# Mutating a nanobody against a bacterial Trm112 family protein

The target was a Trm112 family protein from bacteria: MSGLNPELLEILVCPDTRRSLKLADASLVERVNQFIRSGKVTNRGGQKVTEPVDGGLTPEGSGPQLFYPIREEIPVLLVEEGISLESLKD

The starting nanobody, numbered sequentially along its chain: EVQLQASGGGFVQPGGSLRLSCAASGYTIGDDAMGWFRQAPGKEREFVSAIGPEGNDKTYYADSVKGRFTISRDNSKNTVYLQMNSLRAEDTATYYCAPLGAYFAQRRESAKKYWGQGTQVTVSS

Here is the predicted structure of the unmutated complex.
């Protein structure tokens, strides 16, 4: 699969909340990966997330704070694979 | 249970037209970016067209179909359409509809529920 087409990103929405999406910045990606490496991430589908992510997409605006992994340039835009950022705590 | 059923395929001569429909149950088509995709034997599934969710009516087309195909949506019927005009032999494929996000993540197990059997379009003289 080729990389993300920027034009298609404009119509992608959070599969849970339907809000528009933006790329997660590097500091957020690293924070998520620190929790993943510590074995502390369970996605919305109840599965433990054990592989670090290459990036992520987050909904814009107010509302639930969610993170959808990007893996090998592929956005994983599925409700079950979303990560609640509010659930990430030391 | 999510079911996305594409229909309207058939045999047509080059230059002809077909209109595909994608009816959904267990899924609200207007809530998401929806797409049409196609797969010829021995090839990877490829992007054909996409339409944004209700309130964002932008449409996108693969270069190979631009000007010939038109995607549309009727949210009251929970249905997406693909009008295919000026059909060519290279348009021969099985056509599928799915959320655009499920296409990107199509190799993941949790995306498999969005893919139905598709509808065959065969364009030959």
């Amino acid at each position: 699969m080729s990389g993300l087409n920027p034009e298609l990103l404009e119509i992608l929405v959070c599969p849970d909340t339907r809000r528009s999406l933006k790329l997660a910045d590097a500091s957020l990606v690293e924070r998520v990966n620190q929790f993943i490496r510590s074995g502390k991430v369970t996605n919305r589908g109840g599965q433990k997330v054990t592989e670090p992510v290459d990036g992520g997409l987050t909904p814009e605006g107010s509302g639930p704070q969610l993170f959808y992994p990007i893996r090998e340039e592929i956005p994983v835009l599925l409700v079950e694979e979303g990560i609640s950022l509010e659930s990430l705590k030391d | 249970e999510v079911q996305l059923q594409a229909s309207g395929g058939g045999f047509v001569q080059p230059g002809g037209s077909l209109r595909l429909s994608c009816a959904a149950s267990g899924y609200t088509i207007g809530d998401d970016a929806m797409g049409w995709f196609r797969q010829a034997p021995g090839k990877e599934r490829e992007f054909v067209s996409a339409i944004g969710p209700e309130g964002n009516d932008k449409t996108y087309y693969a270069d190979s179909v631009k000007g010939r195909f038109t995607i549309s949506r009727d949210n009251s019927k929970n249905t997406v359409y693909l009008q295919m005009n000026s059909l060519r032999a290279e348009d021969t494929a099985t056509y599928y509809c799915a959320p655009l996000g499920a296409y990107f993540a199509q190799r993941r197990e949790s995306a498999k529920k969005y893919w139905g059997q598709g509808t065959q379009v065969t364009v030959s003289s």

All structures, and every verdict on how a mutation affected binding, were computed rather than measured.

## 1. A105→L

With A105→L in CDR3, predicted affinity decreased sharply, so the starting sequence remained the working design. Leucine met the target's V76 and L78, as alanine had, but the binder's R108 and S110 lost contacts with target E81, and its A111 left target L78. The larger side chain may have displaced the rest of the loop.

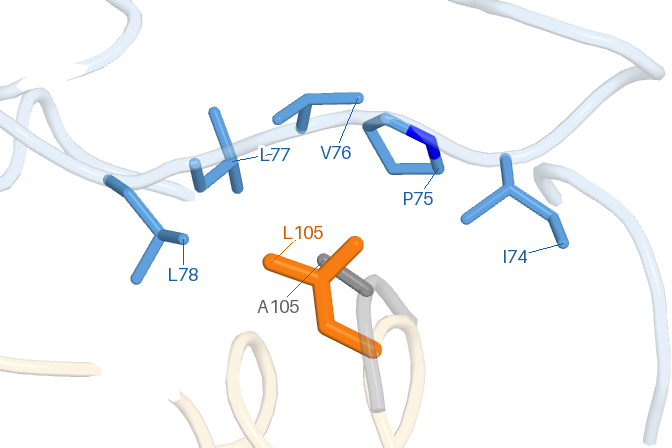
A105→L is shown with the old side chain in gray, the new one in orange and target residues I74 to L78 in blue. These views use one predicted model apiece and draw its polar contacts as dashes; some don't hold up in repeat predictions, and the text doesn't count them.

## 2. A111→R

The CDR3 mutation A111→R was predicted to be highly deleterious. Alanine had rested against the target's L78, whereas the mutant could not be placed reliably on the target. A long, charged side chain probably suited this hydrophobic spot poorly.

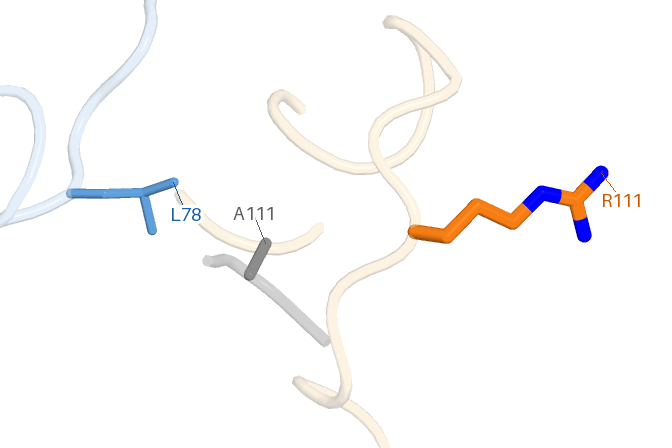
A111→R is overlaid on the earlier design's pose, beside target L78.

## 3. G52→I and R108→N

Pairing G52→I in CDR2 with R108→N in CDR3 gave a mutant that badly underperformed in silico. Glycine had grazed the target's I11, while arginine had lain against target V76 and formed a salt bridge with E81. No dependable binding mode emerged, so crowding at 52 and lost reach at 108 were both possible causes.

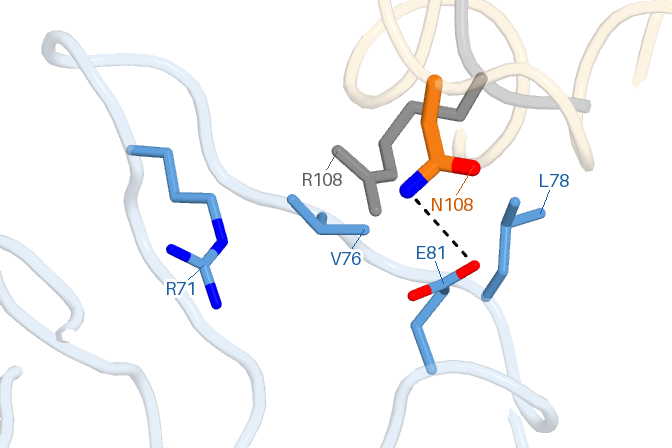
R108→N is shown with target R71, V76, L78 and E81.

## 4. F104→L

Predicted affinity increased with F104→L in CDR3, and the mutation entered the working design. Phenylalanine had contacted the target's L8, L12 and P75; leucine contacted L4 and L12. The binder's R108 also lost its packing against target E81 but kept the salt bridge. A smaller aliphatic group may have fitted better among the target's leucines, although the contacts alone did not explain the gain.

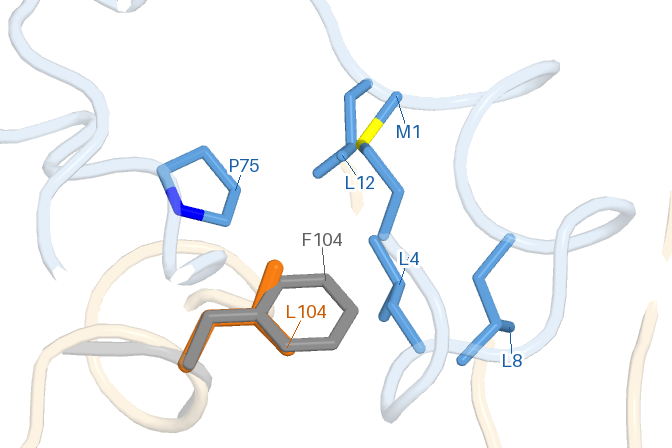
F104→L is shown among target M1, L4, L8, L12 and P75.

## 5. R107→Y and R108→Y

The CDR3 mutant carrying R107→Y and R108→Y outperformed the working design in silico, and both mutations were kept. Position 107 had no stable target contact before or after. At 108, tyrosine gave up the salt bridge to target E81 but lay against V76, L78 and E81, and no longer put a positive charge near target R71. Relief of that repulsion plausibly helped, though neither mutation was tested alone.

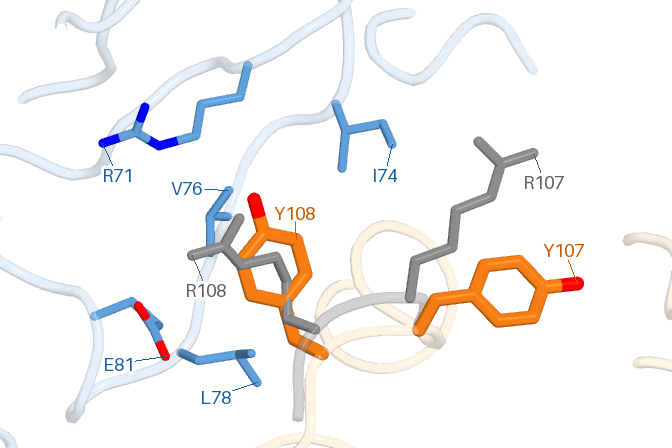
R107→Y and R108→Y are shown with target R71, V76, L78 and E81.

## 6. P53→R

In CDR2, P53→R was predicted to be neutral and was not adopted. Proline had touched the target's I11; arginine instead reached V13 and hydrogen-bonded to the backbone of target R18. The exchange appeared to be roughly even.

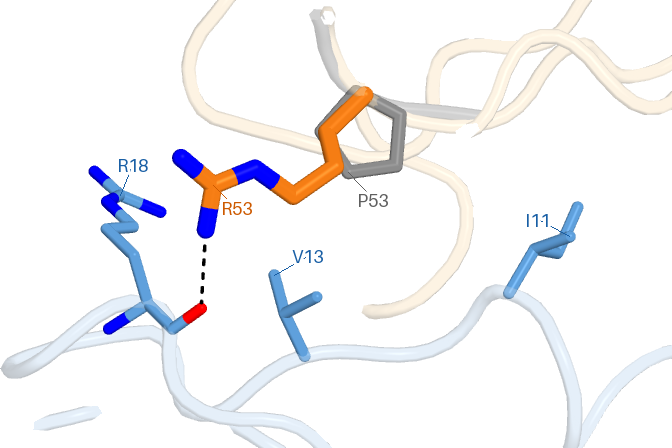
P53→R is shown with target I11, V13 and R18.

## 7. K58→Y and A105→S

Together, K58→Y in CDR2 and A105→S in CDR3 were far inferior by the score. Lysine's salt bridge to target E10 gave way to a glancing tyrosine contact with I11. Serine kept the contact with target L78 and hydrogen-bonded to the backbone of P75 and L77, but lost V76. Burying a polar group means stripping water from it, so the new bonds may have earned too little to offset the losses.

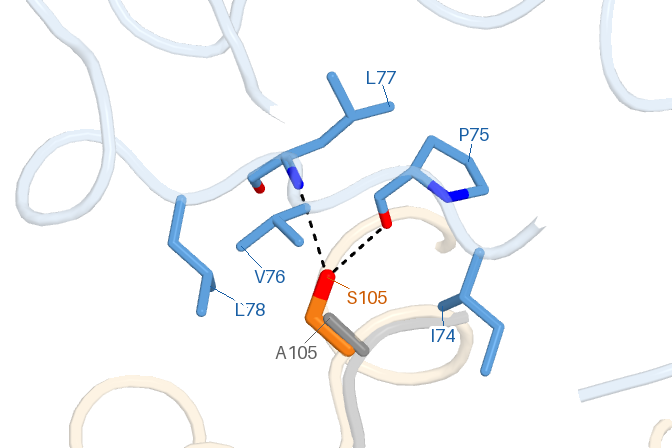
A105→S is shown beside target residues I74 to L78.

## 8. I29→V and Y103→F

The mutations I29→V in CDR1 and Y103→F in CDR3 were predicted to be harmless, but were not carried forward. Neither position engaged the target consistently in either form, in keeping with the small effect of these conservative swaps.

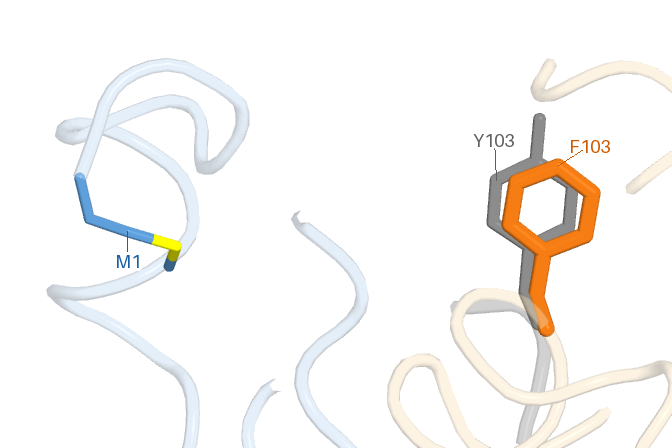
Y103→F is shown with target M1.

## 9. D32→G and Y114→I

Combining D32→G in CDR1 with Y114→I in CDR3 greatly decreased predicted affinity. Aspartate's salt bridge to target R18 vanished, leaving glycine to brush V13, while position 114 only skimmed target L78 either way. The binder's D31 gained a bridge to R18 and its F47 met target L8, but its N56 lost a hydrogen bond to target E10 and its Y108 lost target L78 and E81. The damage thus seemed to spread beyond the mutated sites.

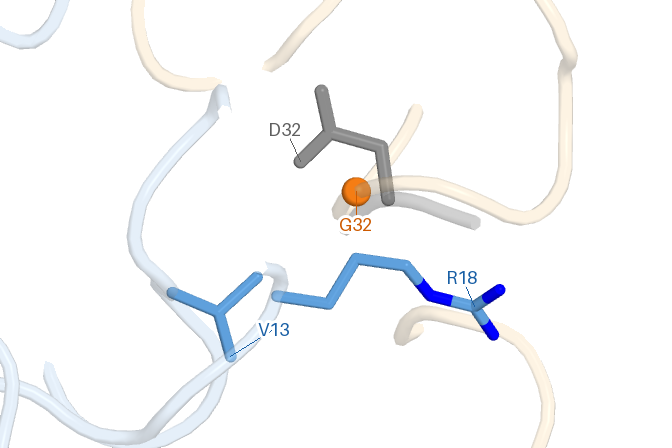
D32→G is shown with target V13 and R18.

## 10. G52→Q and K113→N

G52→Q in CDR2 with K113→N in CDR3 was predicted to be very harmful. The pair put a long side chain where glycine had just reached target I11, and removed the lysine that formed a salt bridge with target E80. The modelled complex was too uncertain to show which mattered more.

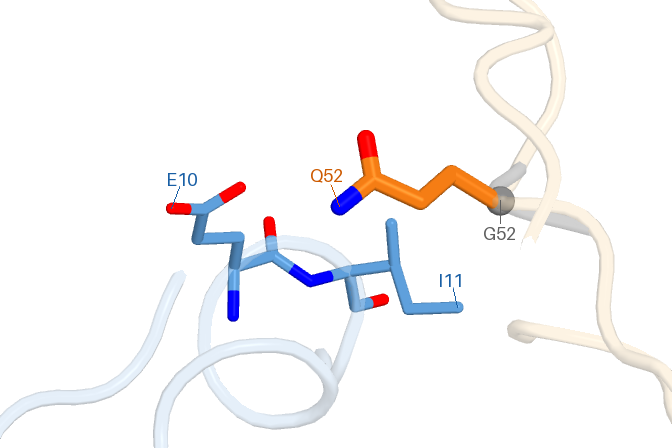
G52→Q is overlaid on the earlier design's pose, near target E10 and I11.

## 11. D31→E and G101→R

D31→E in CDR1 and G101→R in CDR3 were jointly predicted to be beneficial, and both joined the working design. Glutamate, longer than aspartate, kept the contact with target R18 and added a salt bridge. Glycine had scarcely reached target L12 and L77, whereas arginine lay against P15 and L77 and hydrogen-bonded to the L77 backbone. These gains apparently outweighed a like charge near target R18 and the lost contact between binder A105 and target V76, though each mutation's share was unknown.

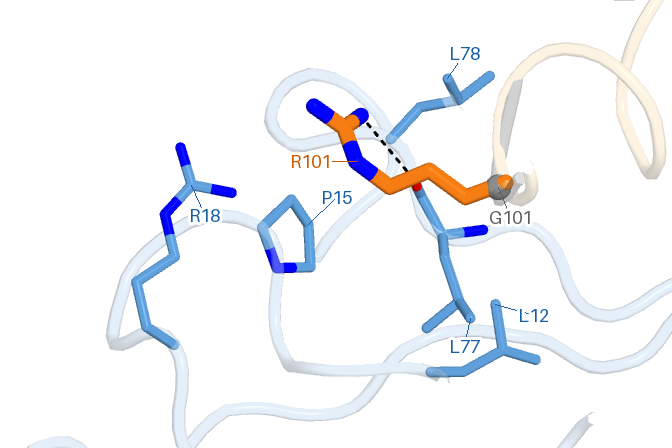
G101→R is shown with target L12, P15, R18, L77 and L78.

## 12. A33→Y and K58→P

The mutant with A33→Y in CDR1 and K58→P in CDR2 underperformed severely in silico. Both original residues had contacted target I11, and lysine had also paired with target E10. No trustworthy complex was obtained; the bulky ring, the lost charge or proline's backbone constraint could each have been responsible.

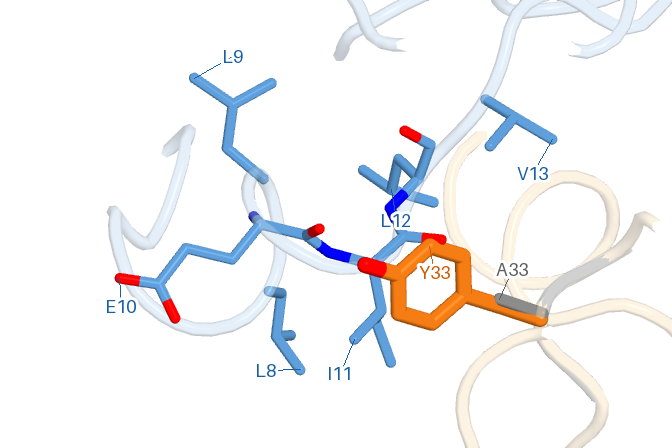
A33→Y is overlaid on the earlier design's pose, beside target residues L8 to V13.

## 13. L100→V and Y108→M

Predicted affinity decreased steeply with L100→V and Y108→M, both in CDR3. The shorter valine retained target L8 and L12 but lost I11, while methionine met the same residues as tyrosine. The binder's A105 also left target L78, although its S110 gained contacts with L78 and E81. Poorer coverage of the target's helix or loss of the aromatic ring may have been the cause.

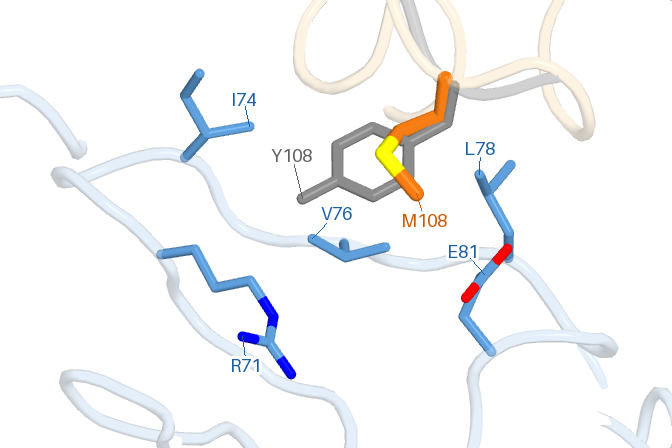
Y108→M is shown with target R71, I74, V76, L78 and E81.

## 14. Y108→W and A111→L

Enlarging two CDR3 residues, through Y108→W and A111→L, was predicted to be strongly deleterious. Both kept their target partners, but the binder's A105 lost target L78, and its S110 and K113 lost their hold on target E80, including the salt bridge. As with A105→L, extra bulk near L78 seemed to push neighbouring residues out of place.

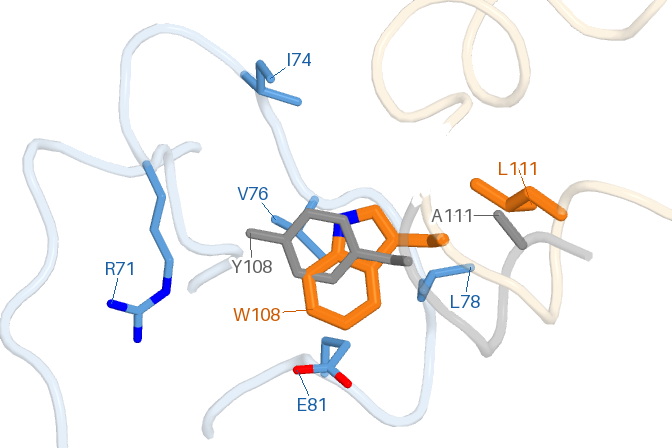
Y108→W and A111→L are shown with target V76, L78 and E81.

## 15. N56→D and S110→A

With N56→D in CDR2 and S110→A in CDR3, predicted affinity hardly changed, and the working design stood. Aspartate lost asparagine's hydrogen bond to the target's E10 backbone and only brushed I11. Alanine kept serine's contact with target E80 and added L78. Either the effects cancelled or both were small.

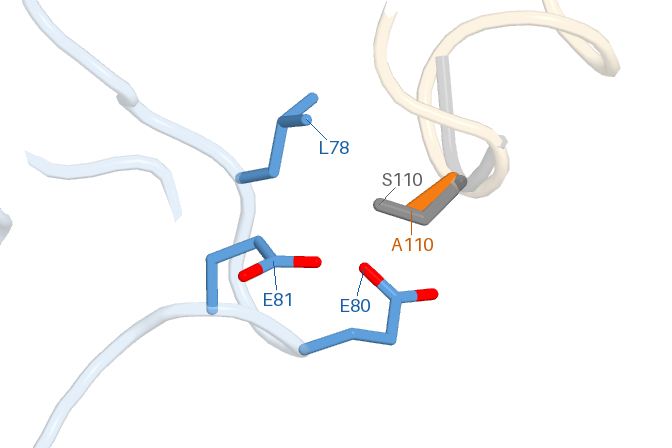
S110→A is shown with target L78, E80 and E81.

## 16. G52→P and N56→T

The CDR2 mutant with G52→P and N56→T was about level by the score and was not retained. Proline met target I11 more fully than glycine had, while threonine lost the hydrogen bond to target E10. The binder's P53 shifted from target I11 to V13, and its K58 switched salt-bridge partners from E10 to E7. Binder Y60 lost its hydrogen bond to the E7 backbone as binder F47 gained target L8, suggesting a rearrangement with little net cost.

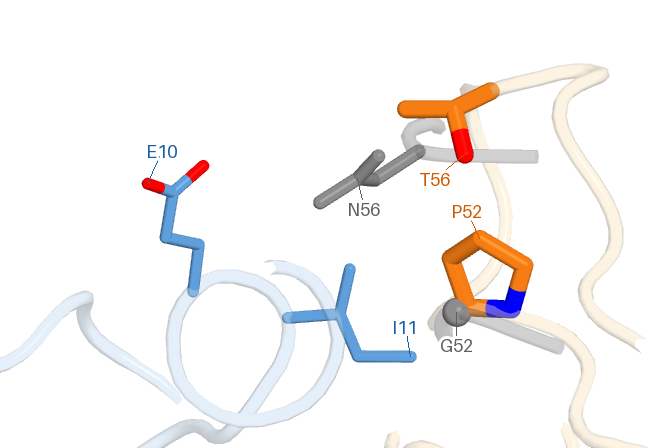
G52→P and N56→T are shown with target E10 and I11.

## The final design

The best design carried D31→E, G101→R, F104→L, R107→Y and R108→Y. It was far superior to the start by the score, and its interface was predicted with confidence.

Its sequence: EVQLQASGGGFVQPGGSLRLSCAASGYTIGEDAMGWFRQAPGKEREFVSAIGPEGNDKTYYADSVKGRFTISRDNSKNTVYLQMNSLRAEDTATYYCAPLRAYLAQYYESAKKYWGQGTQVTVSS

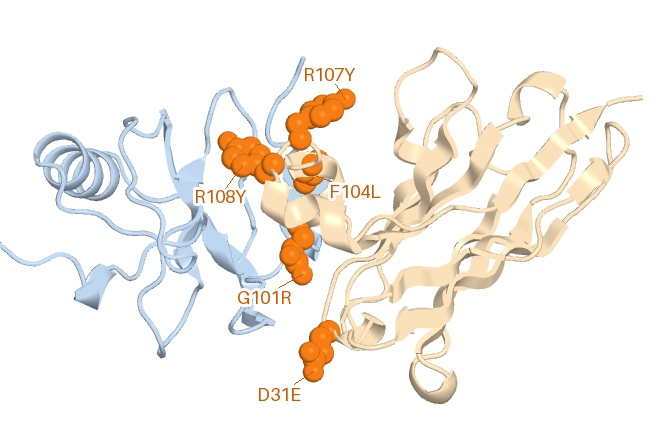
The final complex is shown with the target in pale blue, the binder in pale orange and the mutated side chains as orange spheres.

## What this target wants from a binder

The predictions favored close hydrophobic coverage of two target patches. Around the target's L8, I11 and L12, the binder used a small A33, an aromatic Y60 and leucines at 100 and 104. Along target P75 to L78, it used the long arm of R101, an uncharged tyrosine at 108 and small alanines at 105 and 111.

Complementary charges bordered these patches: the binder's acidic E31 and D32 faced target R18, its K58 faced target E10, and its K113 faced target E80. Every mutant that removed the charge at 32, 58 or 113 fared much worse, though each carried a second mutation. The salt bridge from 108, close to target R71, was dispensable.

The predictions argued most directly against bulk at 105 and 111. Paired mutations also cast doubt on large residues at 33 and 52, a shorter one at 100, serine at 105 and replacements for Y108. The swaps tried at 29, 53, 56, 103 and 110, along with proline at 52, were tolerated but brought no predicted gain.